# Exploring a nanobody interface with a DUF3562 protein

The target was a DUF3562 domain-containing protein from Micrococcales.

Target sequence: MNPQEEDRAVAKVIDRLAEKFPESPRVRIEQAVHEQQEALAGNPVRDYVPVLIEHAAKDRLRSLASS

Starting nanobody, numbered sequentially along the chain: QVQLVESGGGLVQAGGSLRLSCAASGYTDSIYYIGWFRQAPGKEREGVAAMLLMLDEPLYADSVKGRFTISRDKGKNTVYLQMDSLKPEDTATYYCAAVFLNRYGLLRLQWGQGTQVTVSS

Predicted starting complex, target first:
Amino acid sequence: MNPQEEDRAVAKVIDRLAEKFPESPRVRIEQAVHEQQEALAGNPVRDYVPVLIEHAAKDRLRSLASS
Amino acid sequence: QVQLVESGGGLVQAGGSLRLSCAASGYTDSIYYIGWFRQAPGKEREGVAAMLLMLDEPLYADSVKGRFTISRDKGKNTVYLQMDSLKPEDTATYYCAAVFLNRYGLLRLQWGQGTQVTVSS
């Protein structure tokens, strides 16, 4: 997966999470997603990154909503 | 920390089979995925198969679909890669890798040491 394909997939993750967390501002969704993407920066294998980011960001957003 | 131990590599003739194991130990409750990657000399490391542990769902590269099967031992953080109908182009170092959530809530990738698979014609 090249960087442009990854960025498009990550944008779709943000859209899906925004639908799942309608009470969260989009900027919070984006922050949660981008912090996970950045944490994996420099890793040479990218094919599963969007799936992993979605799960980690969802868990983070769920935790924030419950506090 | 997560620790990964691969086993099961070796030399096999084309058409043969091998079974790789990857056992994860340490702080394993936070593992999201365990998978297999391979790297042939002069080539980039590529994904082969993975188990998404939260979904109990396998993923395969197109080049290995129908020949390789990933499975996990329920109750343990061990995954297996059954490699059937092996071809010389499957020759590579096979690495286990795990993605886990660290204590700060951030994803991290951990690699194993690698195991050599050589398929002779």

All structures and outcomes here are computed predictions, untested by experiment.

## 1. L106→W

The first candidate put tryptophan in place of L106, a leucine in the binder's CDR3 loop that rested against target A39. The sequence containing L106→W was predicted to bind the target more loosely.

The mutant could not be placed on the target with confidence, so its contacts offered no explanation, although the broad indole ring may have been awkward to accommodate. The starting design remained the parent sequence.

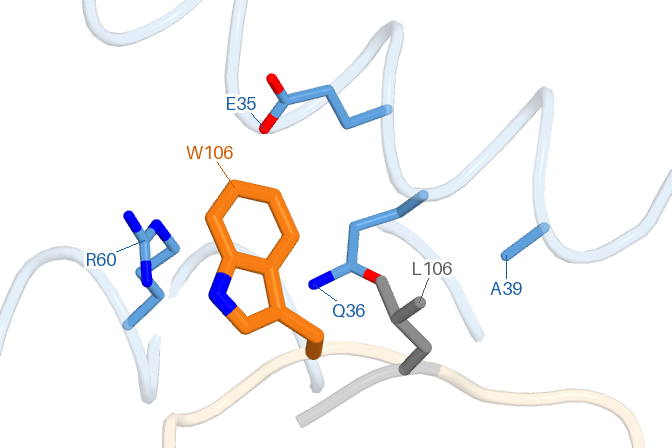
L106→W near target E35, Q36, A39 and R60, with the old side chain in gray, the new one in orange and target residues in blue. Throughout, dashed lines are the polar contacts of just the one model drawn; some don't hold up in repeat predictions, and the text doesn't count them.

## 2. Y32→I

In the binder's CDR1, Y32 lay against target H55 and A56 and formed a hydrogen bond with D59 on the same helix. Under Y32→I, the predicted affinity moved downward, and the tyrosine stayed.

No reliable bound arrangement emerged. Isoleucine is hydrophobic but has neither tyrosine's reach nor its hydroxyl, so it probably could not both cover the helix and engage the aspartate.

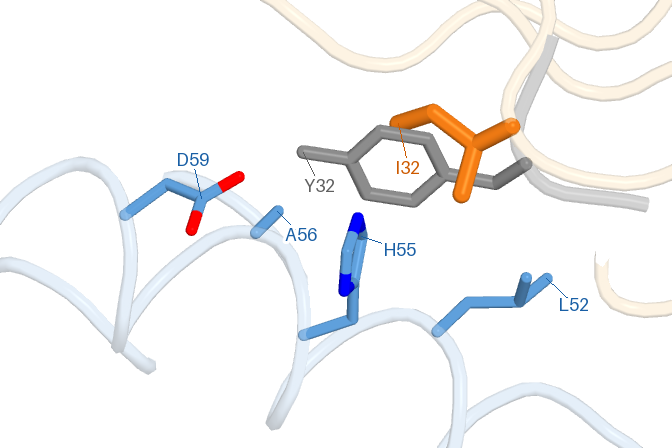
Y32→I shown with target L52, H55, A56 and D59.

## 3. L107→Y

Binder L107, in CDR3, nestled among target Q36, L40, L52 and A56, with a backbone hydrogen bond to that glutamine. In this binder, L107→Y sharply reduced predicted binding, and the mutation was dropped.

How the mutant would sit on the target was uncertain. A rigid ring with a polar tip was plausibly a poor match for the largely hydrophobic space that leucine had filled.

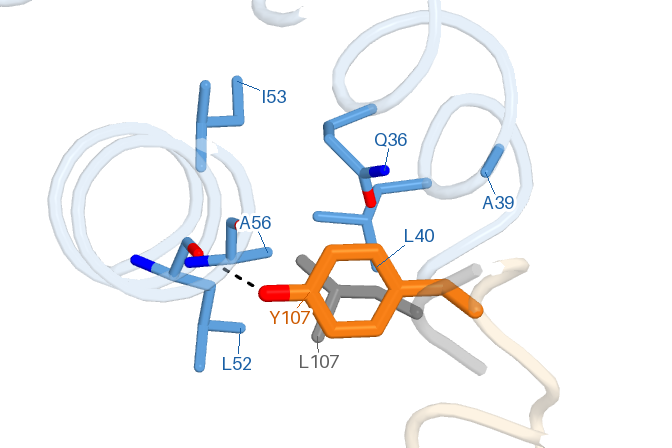
L107→Y among target Q36, A39, L40, L52, I53 and A56.

## 4. G105→Y

Binder G105, also in CDR3, made a backbone hydrogen bond to target Q36 but had no side chain to offer. The sequence containing G105→Y was predicted to bind more tightly, and it became the parent sequence.

Y105 kept the hydrogen bond and added packing against target D59, R60 and S63. Aromatic rings can lie along the carbon portions of polar side chains, so this extra coverage probably helped.

The binder also shifted, which may have contributed. Its Y32 gained contact with target L52, and its F37 with target P44. Binder L52 traded target V51 for Y48, while binder Y33 drew away from target Y48 and L52.

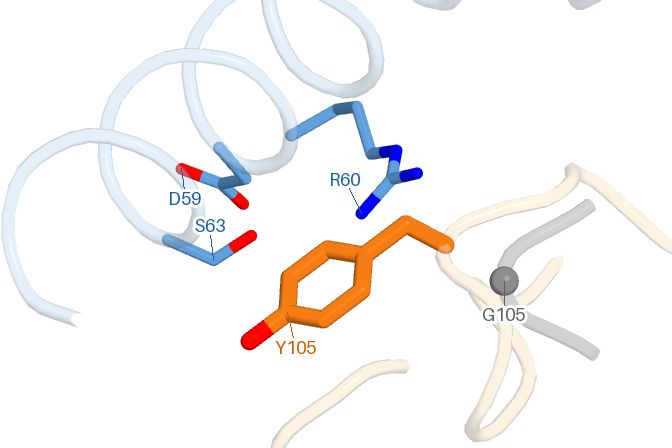
G105→Y beside target D59, R60 and S63.

## 5. M54→R

In the new parent sequence, M54 in the binder's CDR2 leaned on target L52 and H55. Under M54→R, the computed affinity fell steeply, so methionine was retained.

The complex was too uncertain to read contacts from. One possible reason is that arginine brought a charged group, costly to strip of water, to a surface better served by a flexible, nonpolar chain.

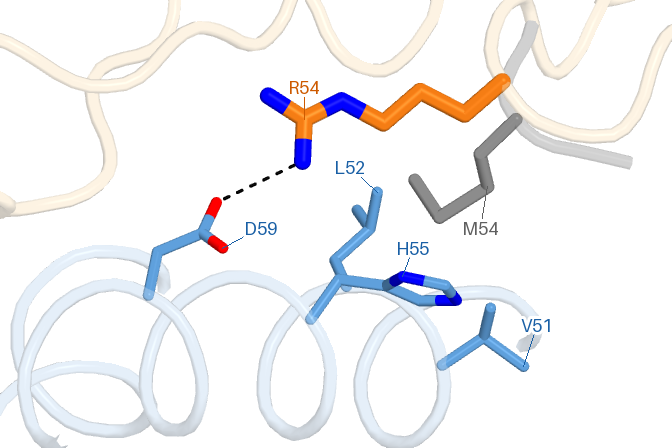
M54→R shown with target V51, L52, H55 and D59.

## 6. Y105→L

This candidate substituted leucine for binder Y105, which touched target D59, R60 and S63 and made a backbone hydrogen bond to target Q36. Here, Y105→L reduced modelled binding, and tyrosine was carried forward.

Leucine preserved the hydrogen bond but packed only against target R60. Since glycine, leucine and tyrosine all made that bond, tyrosine's advantage most likely came from the longer stretch of helix its side chain covered.

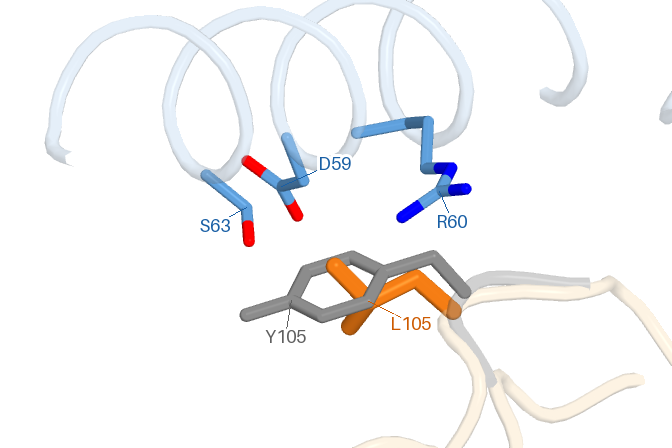
Y105→L beside target D59, R60 and S63.

## 7. L106→K

Binder L106 now only grazed target E35 and Q36. The sequence containing L106→K was expected to bind more loosely, and it was set aside.

Lysine settled against target A39, with no salt bridge appearing to the nearby E35. The contacts did not explain the decline, but they showed that placing opposite charges near each other does not guarantee a pairing.

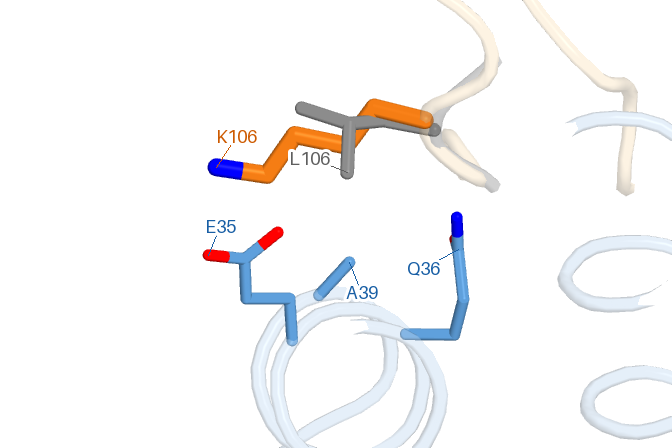
L106→K near target E35, Q36 and A39.

## 8. Y32→H

Histidine replaced binder Y32, which by now contacted target L52, H55 and A56 and still hydrogen-bonded to target D59. Under Y32→H, the predicted affinity moved far downward, leaving the parent sequence unchanged.

The smaller ring merely brushed target L52, H55 and D59, and the hydrogen bond was gone. Together with the isoleucine result, this suggested that the position needed tyrosine's full length, with a ring on the helix and a hydroxyl within reach of the aspartate.

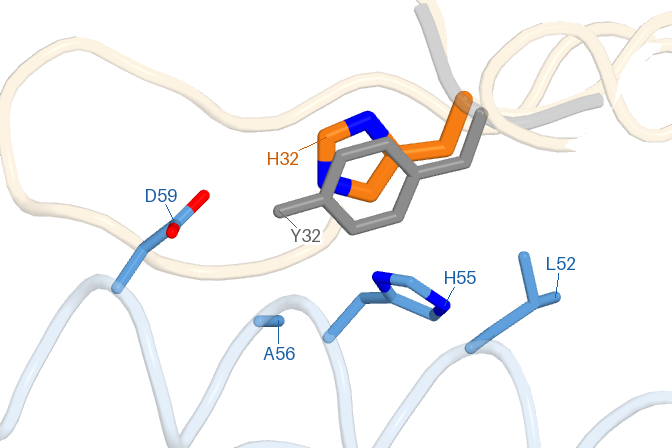
Y32→H shown with target L52, H55, A56 and D59.

## 9. L52→W

The binder's own L52, in CDR2, sat against target Y48 and L52. In this binder, L52→W greatly reduced predicted binding and was not kept.

Tryptophan still touched target L52 but exchanged target Y48 for V51, and neighbouring binder M54 lost its contact with target H55. The bulky ring may have disturbed the fit of the surrounding loop, spreading the cost beyond the mutated position.

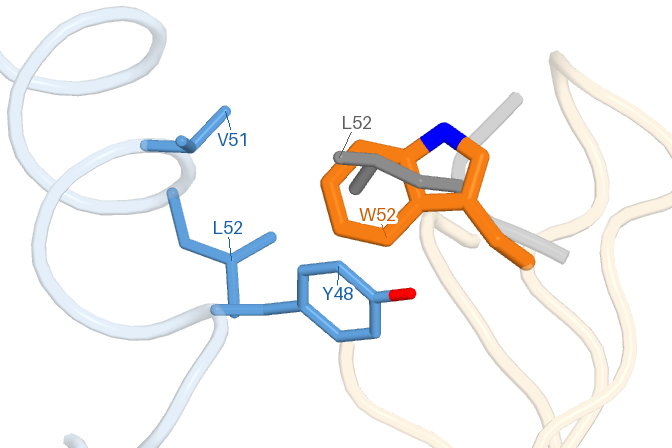
Binder L52→W near target Y48, V51 and L52.

## 10. L106→Y

This candidate placed tyrosine at binder position 106, where leucine made only glancing contact with target E35 and Q36. The sequence containing L106→Y was predicted to bind much more loosely, so leucine stayed.

The ring found a new partner in target R60, which left the large loss unexplained by contacts. Tryptophan, lysine and tyrosine all extend farther than leucine and carry a polar group, so perhaps a compact, nonpolar residue better suited the shape of CDR3.

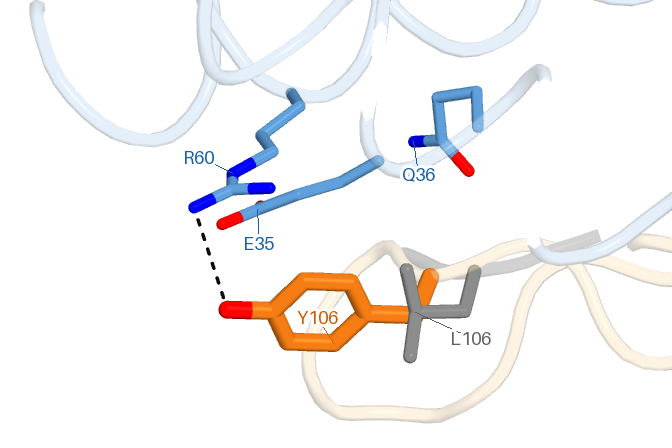
L106→Y near target E35, Q36 and R60.

## 11. Y33→F

Binder Y33, in CDR1, rested against target V45, and changing it to phenylalanine removed only its hydroxyl. Under Y33→F, the predicted affinity moved far upward. This candidate, which also carried Y105, became the parent sequence.

F33 packed against target Y48 and L52, the partners that position 33 had in the starting design. Binder A50 likewise regained target Y48, and binder L52 returned from target Y48 to V51. A buried hydroxyl is costly unless it finds a hydrogen bond, so removing it may have let the ring settle on this hydrophobic patch while Y105 held its own contacts.

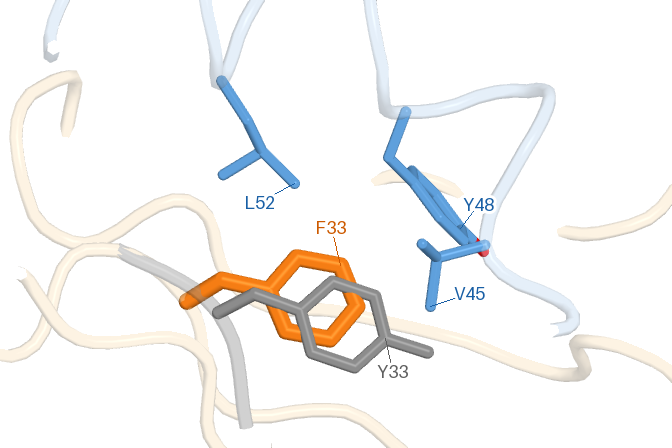
Y33→F beside target V45, Y48 and L52.

## 12. L107→D

Binder L107 was now surrounded by target Q36, L40, L52, I53 and A56, with its backbone hydrogen bond to the glutamine intact. Here, L107→D severely reduced computed binding and was discarded.

The prediction gave no trustworthy placement for this mutant. Aspartate is short and charged, so it would probably leave the hydrophobic site underfilled while giving up favorable interactions with water.

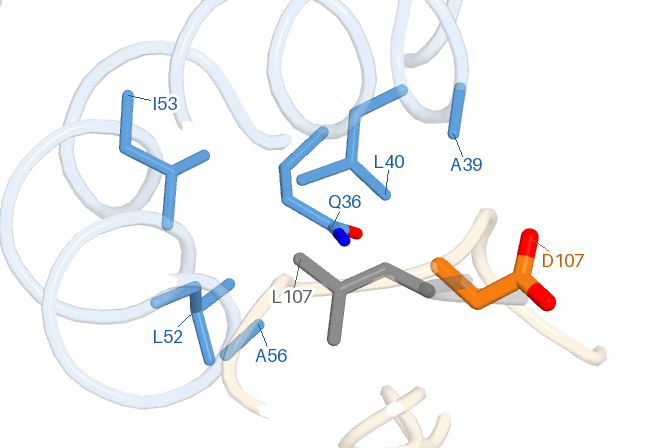
L107→D laid onto the parent sequence's pose, among target Q36, A39, L40, L52, I53 and A56.

## 13. L59→F

Binder L59, in CDR2, touched target Y48. The sequence containing L59→F was predicted to bind about as tightly as before, and the parent sequence was retained.

Phenylalanine kept the contact with target Y48, while binder F33 lost its contact with target L52. The position appeared to accept either hydrophobic side chain, with no net benefit from pairing two aromatic rings.

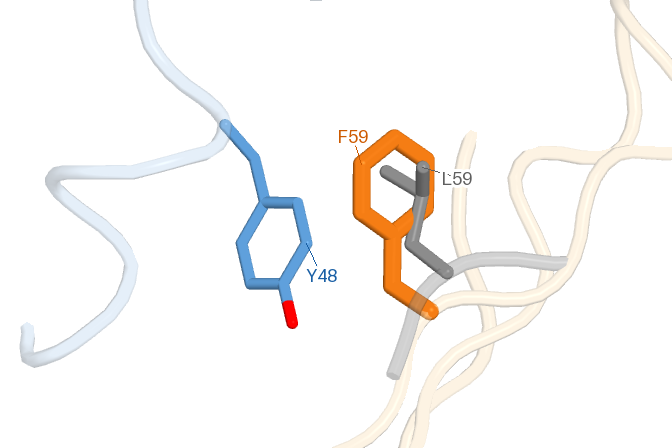
L59→F next to target Y48.

## 14. L107→F

Phenylalanine took the place of binder L107 in the cluster formed by target Q36, L40, L52, I53 and A56. Under L107→F, the modelled affinity moved downward, and leucine was kept.

F107 preserved all those contacts and the backbone hydrogen bond, but binder Y105 lost target D59 and S63. The larger ring apparently fitted at the expense of another part of CDR3. Alongside the tyrosine and aspartate results, this pointed to a site sensitive to both size and polarity.

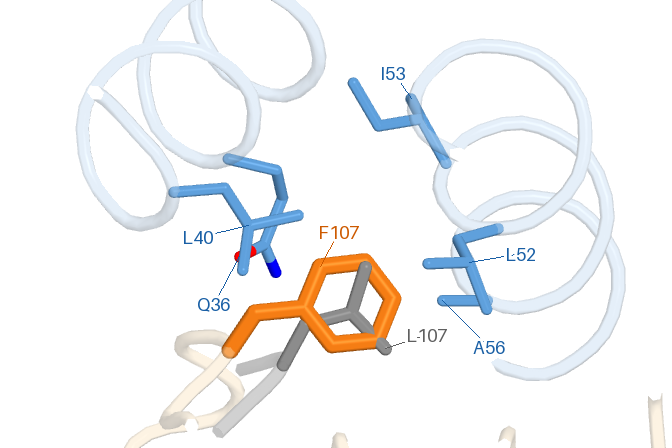
L107→F among target Q36, L40, L52, I53 and A56.

## 15. L109→F

Farther along CDR3, binder L109 lay against N43 and V45 in a target loop. In this binder, L109→F strongly reduced predicted binding and was not adopted.

The ring contacted target N43 but no longer V45, and binder L107 lost its hold on target I53. A flat ring may have been unable to follow the loop's contour as branched leucine did, unsettling the packing nearby.

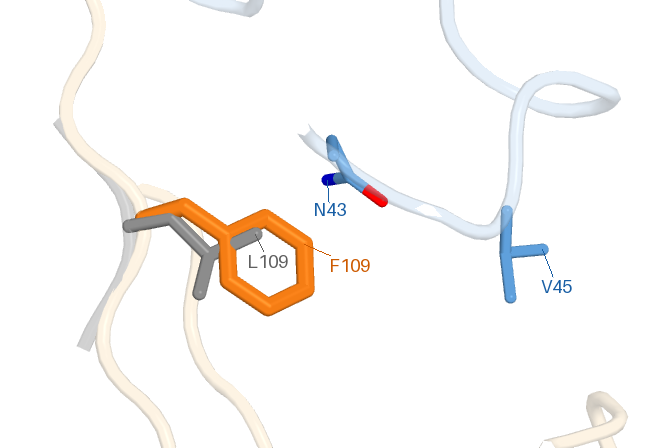
L109→F beside target N43 and V45.

## 16. L109→D

Aspartate was substituted for the same binder leucine, which bridged target N43 and V45. The sequence containing L109→D was predicted to bind far more loosely, and the parent sequence stood.

D109 formed a hydrogen bond to target N43 but gave up leucine's packing against both loop residues. The new bond, which would have to compete with water, probably could not repay the lost hydrophobic contact.

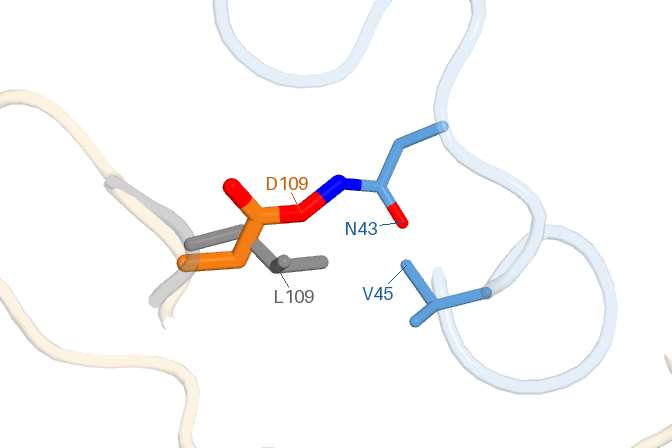
L109→D beside target N43 and V45.

## What this target wants from a binder

The best design combined G105→Y with Y33→F. Its interface was modelled with confidence, and it was predicted to bind far more tightly than the starting nanobody.

Final sequence: QVQLVESGGGLVQAGGSLRLSCAASGYTDSIYFIGWFRQAPGKEREGVAAMLLMLDEPLYADSVKGRFTISRDKGKNTVYLQMDSLKPEDTATYYCAAVFLNRYYLLRLQWGQGTQVTVSS

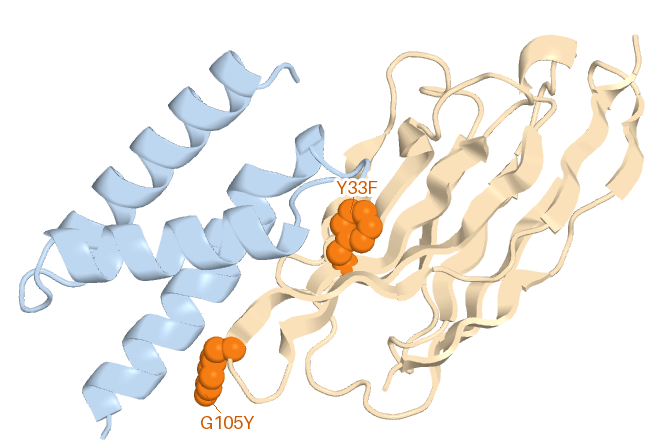
The final complex, with the target in pale blue, the binder in pale orange and the changed side chains, F33 and Y105, as orange spheres.

The predictions favored a closely fitted, nonpolar center. On the binder, that meant phenylalanine at 33 against target Y48 and L52, leucine at 107 among target L40, L52, I53 and A56, and leucine at 109 on the target loop at N43 and V45. In CDR2, binder L52 and M54 were preferred to the replacements tried, while position 59 accepted leucine or phenylalanine.

Where the target was more polar, the predictions favored tyrosine. Binder Y32 combined packing with a hydrogen bond to target D59, and binder Y105 extended the interface across target D59, R60 and S63. Backbone hydrogen bonds from binder positions 105 and 107 tied CDR3 to target Q36.

The binder changes they disfavored were shorter side chains at 32 and 105, bulky rings at 52, 106, 107 and 109, positive charge at 54 and 106, and negative charge at 107 and 109. Among these candidates, extra size improved predicted binding only at position 105, where there had been no side chain at all.